Scientist: The target is the transcription antitermination protein NusB, with this sequence: MAGTMTQKKKMTGSKISRKSAARLAAVQAVYQMRANGQKAADVIGEYKIHRLGKPVDGYDMVSPDDDLFAGIVSGVEERSDALKEVIDASLSARNDAKTSHRLETLEQLLGSILLCGSFELLAHKEIDAPIVIADYLEVTHSFYEGGEPKLINGVLDRVKTSFRGS

The starting nanobody, numbered sequentially along its chain, is: QVQLQESGGGLVQAGGSLRLSCAASGRISVVFEMGWYRQAPGKERELVATIDIFGDANYADSVRGRFTIARDNAKNTVYLQMNSLNPEDTAVYYCNARARLPGESVAYDYWGQGTQVTVSS

Here is the predicted structure of the unmutated complex.
Amino acid sequence: MAGTMTQKKKMTGSKISRKSAARLAAVQAVYQMRANGQKAADVIGEYKIHRLGKPVDGYDMVSPDDDLFAGIVSGVEERSDALKEVIDASLSARNDAKTSHRLETLEQLLGSILLCGSFELLAHKEIDAPIVIADYLEVTHSFYEGGEPKLINGVLDRVKTSFRGS
Amino acid sequence: QVQLQESGGGLVQAGGSLRLSCAASGRISVVFEMGWYRQAPGKERELVATIDIFGDANYADSVRGRFTIARDNAKNTVYLQMNSLNPEDTAVYYCNARARLPGESVAYDYWGQGTQVTVSS
Repeated sequence: MAGTMTQKKKMTGSKISRKSAARLAAVQAVYQMRANGQKAADVIGEYKIHRLGKPVDGYDMVSPDDDLFAGIVSGVEERSDALKEVIDASLSARNDAKTSHRLETLEQLLGSILLCGSFELLAHKEIDAPIVIADYLEVTHSFYEGGEPKLINGVLDRVKTSFRGS
Repeated sequence: QVQLQESGGGLVQAGGSLRLSCAASGRISVVFEMGWYRQAPGKERELVATIDIFGDANYADSVRGRFTIARDNAKNTVYLQMNSLNPEDTAVYYCNARARLPGESVAYDYWGQGTQVTVSS
């Protein structure tokens, strides 16, 4: 289970933008970093090399926003301790005691989605929170068919309300 | 309950410096942001500086370059170094923390009682 990421369906119901593609790529990069211990700089470099050296069918792919991608990946690495603290607190807030209440015990891809989403909500204060949350819900829907989007929404909404409630 | 305790205020001559500190105590789950606000007689309370959980600071234009905010997350303590003080900085300075307590679903703002800073010309 851990260490394997399979996208069950493409993101649907929305027009794919360069920013939405960057968020999906950032989640995949953070997942890779958590699975194998690579540094953000190395993962970002590998991503750029793979994009630049490959032929791309213009109708089949949208190029991610490189600056947003790199900013999320490096920001998650740099601020991982603070992000873990915020996510753990939001996971342990009421609702349901049946599931894990800590980031490190969540399924790795779910943890990676929470890290990227929480980073943006805390760091990218100029971006409307509903836009950020909606994009990470779309990422979640592309990998999961169960209740995982409800978990992601609940946690990210608590992060937003706690930080941006002014 | 959360308590915020300010210290470091007092009387200083123009051009001088003061360092304020504020410790948040009590049972706290997360402190998302801490900051300093001030209120001069007859004026509205105004933002001076904030610092978030990442250590990123924001300053009012009137203090930028003269004041520095810093945060010790392990101690839930915030500091304000105030340099090149002038009489217009005279005010009661209030500490603020946006924090979530154990068992709460959201964060709330907590305030200290204030500490007087008086800058004489």

Colleague: Nothing here has been measured; all structures and effects on binding are a model's predictions.

Scientist: What happens when the nanobody gets D56Y and R100S?

Colleague: Computed binding drops steeply. In the starting design, D56 in CDR2 forms a salt bridge with the target's R79, and R100 in CDR3 hydrogen-bonds to its S90 and S162. Tyrosine lacks the charge and serine the reach, so either could be responsible. The model cannot place this mutant reliably.

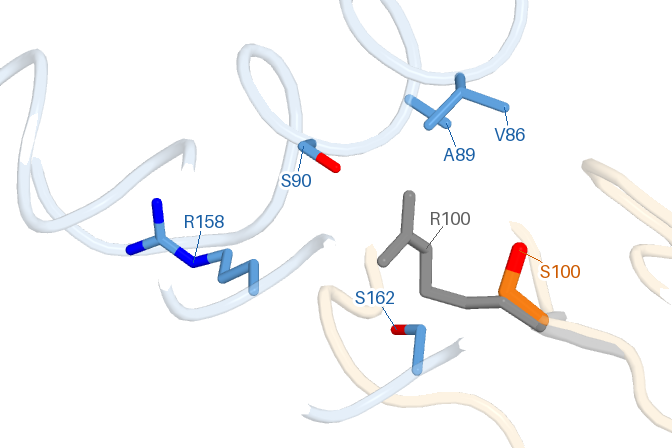
R100S near the target's S90 and S162, with the old side chain gray, the new one orange and target residues blue. Only one of the repeated predictions is pictured each time, with dashes for its possible hydrogen bonds; the discussion ignores those that don't recur across predictions.

Scientist: How about V30N with F54E?

Colleague: The modelled interface deteriorates badly. V30 in CDR1 rests against the target's A89, while F54 in CDR2 lies among its R79, A82, L83, L122 and A123 and makes a backbone hydrogen bond to R79. Polar replacements probably suit these largely nonpolar surfaces poorly, though no dependable pose emerges to show it.

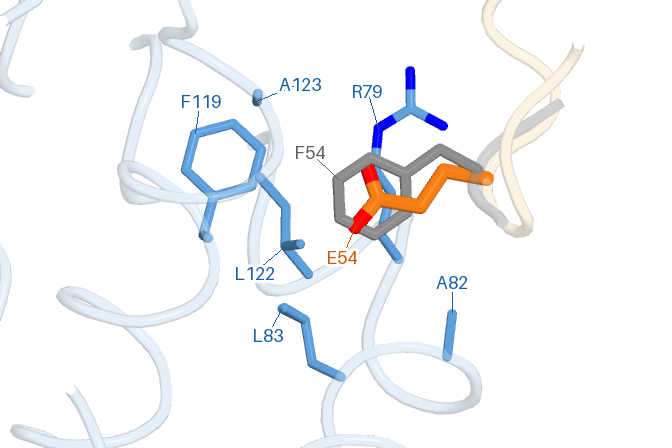
F54E among the target's R79, L83, L122 and A123.

Scientist: And F32Y together with D52G?

Colleague: That mutant is far less likely to bind, by the model. F32 in CDR1 packs against the target's V86, S162 and F163. D52 in CDR2 also touches F163 and pairs with the target's K125. Tyrosine adds a hydroxyl and glycine removes a side chain, but with the pose uncertain, neither can be singled out.

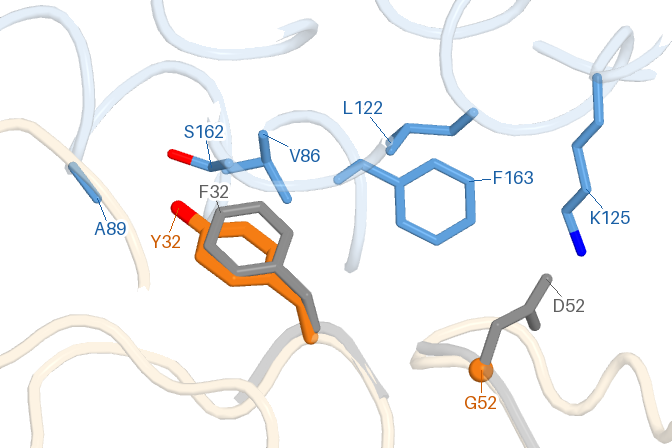
F32Y and D52G with the target's V86, K125, S162 and F163.

Scientist: What do D52E, R98H and S105A do?

Colleague: They send computed binding sharply down. Glutamate keeps D52's charge but may be too long beside the target's F163. In CDR3, R98 only grazes target residues S162, F163 and R164, and S105 brushes A93, R158 and S162. Such light contacts explain little, and the mutant has no trustworthy pose.

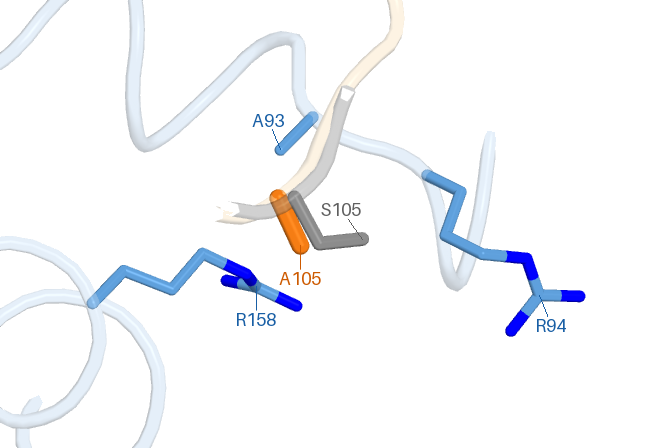
S105A near the target's A93, R94 and R158.

Scientist: Suppose D52E is paired with F32H?

Colleague: Again the modelled interface deteriorates greatly. The old side chains both meet the target's F163, and the new ones cannot be placed with confidence. Histidine is smaller and more polar than phenylalanine, so it may cover that surface poorly, although D52E could also be responsible.

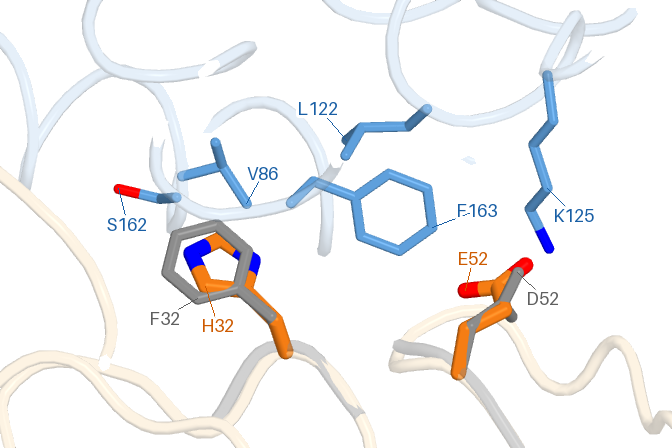
F32H and D52E beside the target's V86, K125 and F163.

Scientist: What about D52Y and R98K?

Colleague: Binding becomes much less likely, by the model. Tyrosine cannot keep D52's salt bridge to the target's K125 and may crowd its F163, while lysine preserves R98's charge but offers fewer hydrogen-bond donors. No reliable pose is available to check either idea.

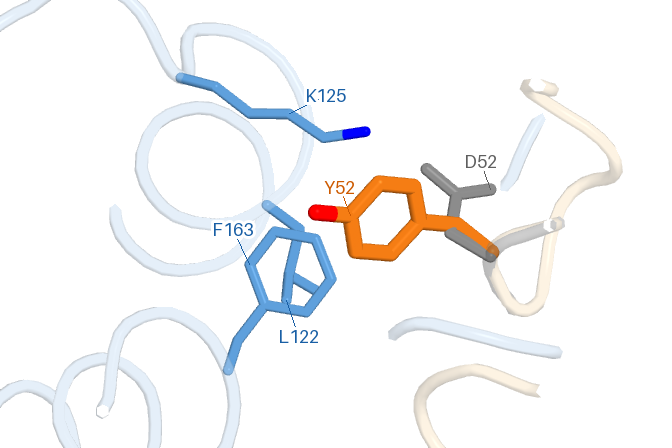
D52Y with the target's L122, K125 and F163.

Scientist: How does a mutant with F54H, R100K and S105G fare?

Colleague: Its computed binding falls a long way. Histidine brings polarity toward the target's L83 and L122, lysine may not reproduce R100's hydrogen bonds, and glycine could loosen CDR3. These are inferences, since its placement is unresolved. The starting design remains the current lead.

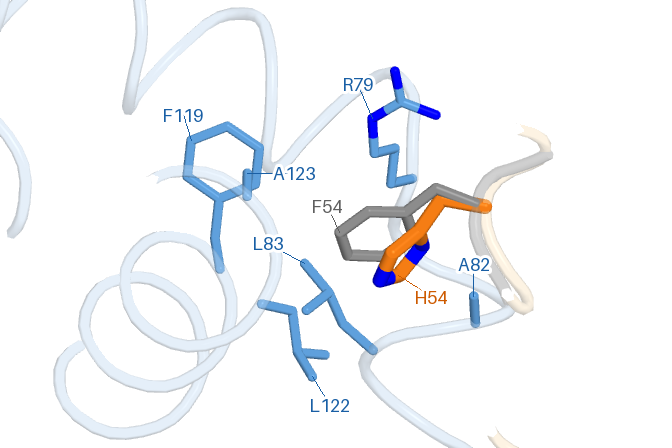
F54H among the target's R79, L83, L122 and A123.

Scientist: What comes of F54L, A107G and Y108S?

Colleague: Computed binding goes up greatly, and all three changes enter the current lead. L54 still touches the target's R79, L122 and A123, but gives up A82, L83 and the backbone hydrogen bond. The neighboring I53 shifts from the target's A82 to V86, and R100 now also packs against its S162. In CDR3, G107 only skims S162, where alanine packed, and position 108 makes no lasting contact before or after. Leucine may let CDR2 settle better, but the contacts don't clearly explain the gain, and no change can take sole credit.

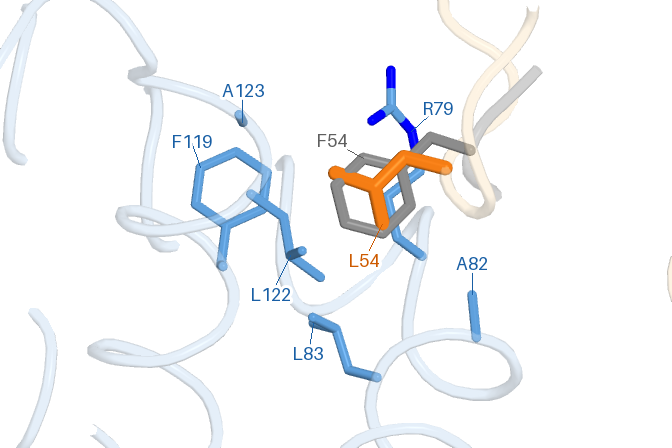
F54L among the target's R79, A82, L83, L122 and A123.

Scientist: On that design, what do V30H and F32Y do?

Colleague: The modelled interface deteriorates severely. In the current lead, V30 sits against the target's E85 and A89, and F32 against its V86, L122, S162 and F163. Both replacements are larger and more polar, which may upset that packing, and the model finds no convincing arrangement.

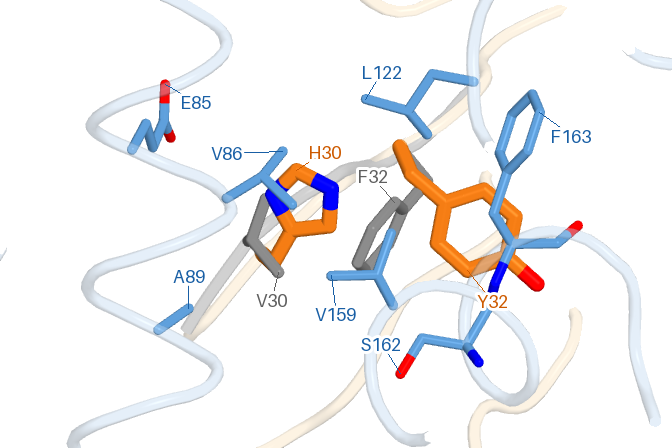
F32Y and V30H near the target's E85, V86, A89 and F163.

Scientist: And V30Y with L54V?

Colleague: By the model, this one is far less likely to bind, and its pose is uncertain. Tyrosine may be too bulky against the target's E85 and A89, while valine may be too short to fill leucine's place among its R79, L122 and A123.

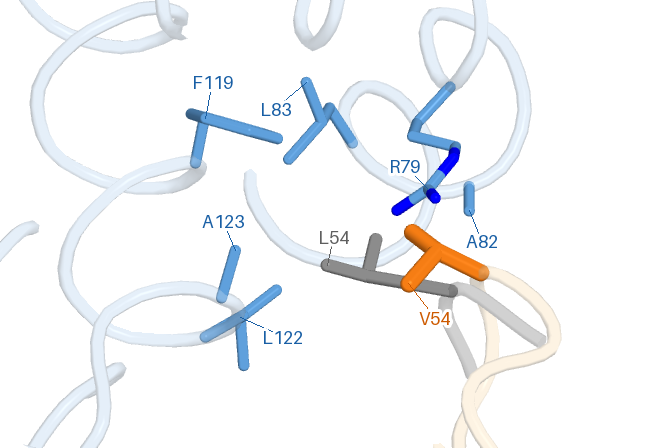
L54V with the target's R79, L83, L122 and A123.

Scientist: What if D52T, E104R and S105R go in together?

Colleague: Computed binding stays about level, so the current lead stands. T52 loses the salt bridge to the target's K125 but keeps touching F163. The nanobody's E33 now packs against F163 too, and its R98 hydrogen-bonds to that residue's backbone, perhaps compensating. The new CDR3 arginines make only glancing contacts, both near the target's R158.

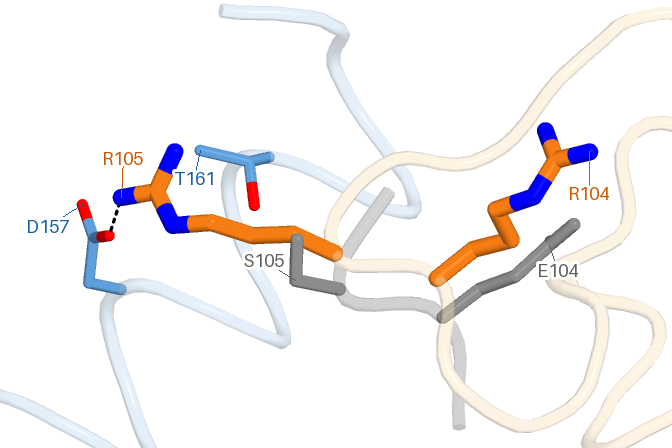
S105R and E104R near the target's D157 and T161.

Scientist: Then F32L with L54F?

Colleague: Computed binding goes down heavily, leaving no dependable pose. Phenylalanine at 54 was workable in the starting design, which casts some suspicion on losing the F32 ring from the target's V86 and F163. However, the reversal at 54 may also undo part of the earlier gain.

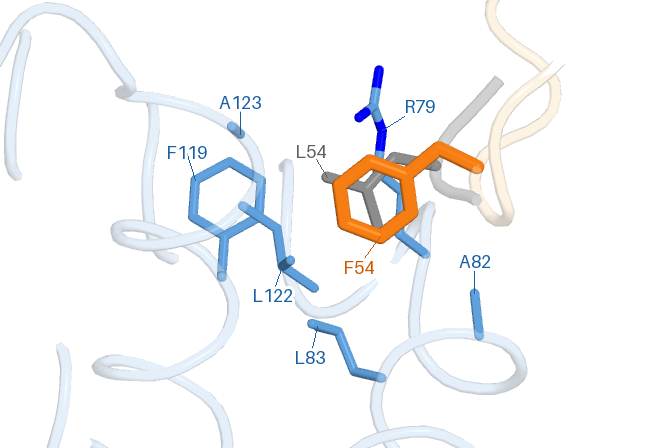
L54F among the target's R79, L83, L122 and A123.

Scientist: How do D52T and S105R do with E104 left alone?

Colleague: The modelled interface improves, and this becomes the current lead. R105 forms a salt bridge with the target's D157, whereas serine only brushed T161 and S162. T52 keeps its contact with the target's F163, and the nanobody's E33 takes over the K125 salt bridge. E33 and R98 also gain the F163 contacts seen earlier. The mutant that stayed level differs only by E104R, so that change cancels the benefit, possibly through excess positive charge near the target's R158.

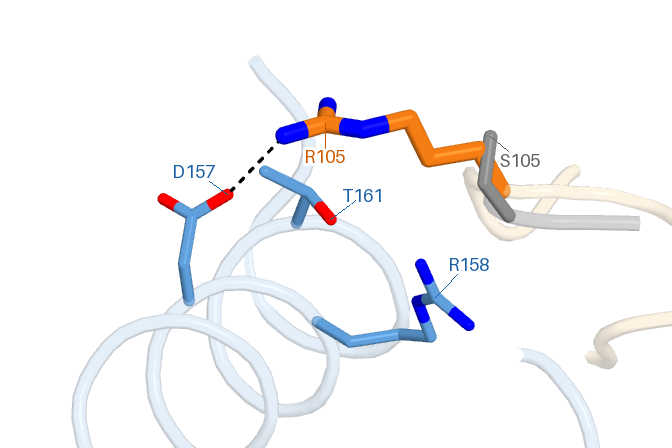
S105R beside the target's D157, R158 and T161.

Scientist: What is the effect of V31I and R100M?

Colleague: The mutant is much more likely to bind, by the model, and takes over as the current lead. R100 hydrogen-bonded to the target's S90, S162 and A89 backbone while lying against its R158. M100 gives up those bonds and packs against A89 and R158. Elsewhere, V30 gains the target's V86, I53 regains A82, and R105 trades its D157 salt bridge for a backbone hydrogen bond with R158.

Methionine plausibly keeps the reach that serine lacks without the positive charge of arginine or lysine. Position 31 in CDR1 has no steady target contact either way, but I31 could contribute indirectly.

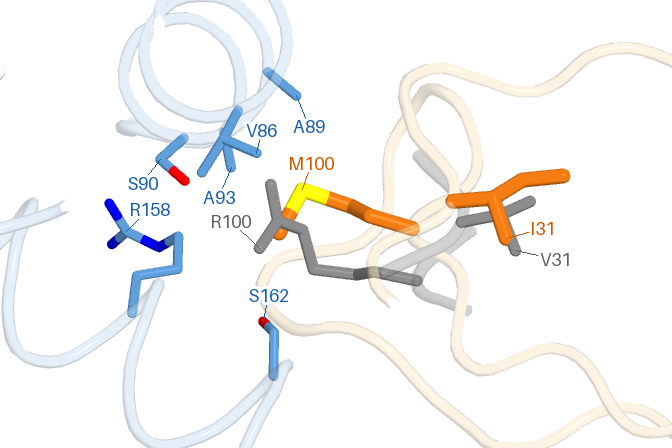
R100M and V31I with the target's A89, S90, R158 and S162.

Scientist: And F32L, L54V and G107Y?

Colleague: The modelled interface deteriorates substantially. L32 loses the target's V86, and V54 keeps R79 and L122 but loses L83, F119 and A123, all of which leucine reaches in the current lead. Y107 packs against the target's S162 and hydrogen-bonds to it, replacing glycine's backbone bond. V30 also leaves V86, and E33 and T52 leave F163. New contacts from I53 to the target's E85 and from R105 to its A93 backbone apparently cannot offset the thinner packing.

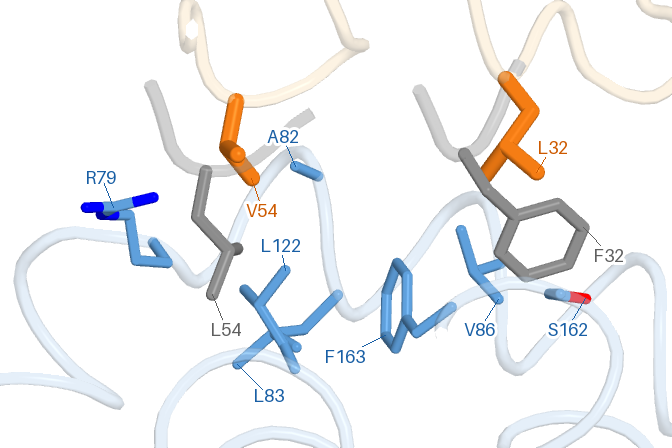
L54V and F32L with the target's L83, V86, L122 and F163.

Scientist: Which design comes out best overall?

Colleague: The one carrying V31I, D52T, F54L, R100M, S105R, A107G and Y108S. Its computed binding is far above the starting design's, and its interface is confidently modelled. Its sequence is: QVQLQESGGGLVQAGGSLRLSCAASGRISVIFEMGWYRQAPGKERELVATITILGDANYADSVRGRFTIARDNAKNTVYLQMNSLNPEDTAVYYCNARAMLPGERVGSDYWGQGTQVTVSS

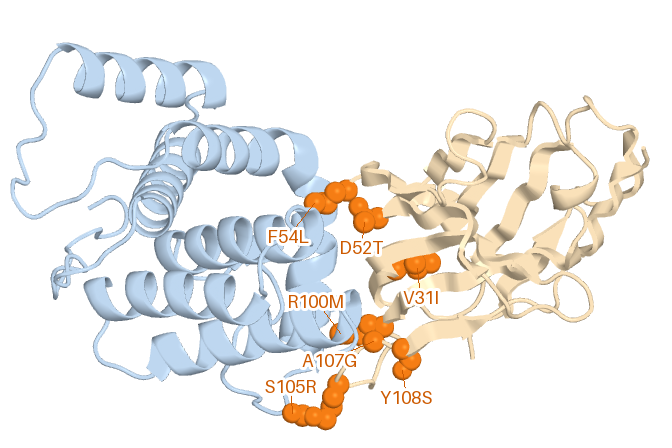
The whole final complex, with the target pale blue, the nanobody pale orange and side chains that differ from the start as orange spheres.

Scientist: So what does this target want from a binder?

Colleague: The predictions favor well-fitted nonpolar side chains on its helices. F32 covers the target's V86 and F163, L54 fills the patch around L83, F119, L122 and A123, and V30 and I53 flank V86. A long, uncharged M100 lies against the target's A89 and R158, and compact T52 sits against F163.

Polar contacts complete the interface. D56 pairs with the target's R79, R98 bonds to the F163 backbone, and R105 and G107 make backbone hydrogen bonds with R158 and S162. The target's K125 does not need an acidic partner at 52.

The predictions argue against replacing F32, putting polar or bulky residues at 30, putting polar residues or valine at 54, using glycine or larger side chains at 52, and adding arginine at 104 alongside R105. Only the last was isolated; the other cautions rest on combined changes.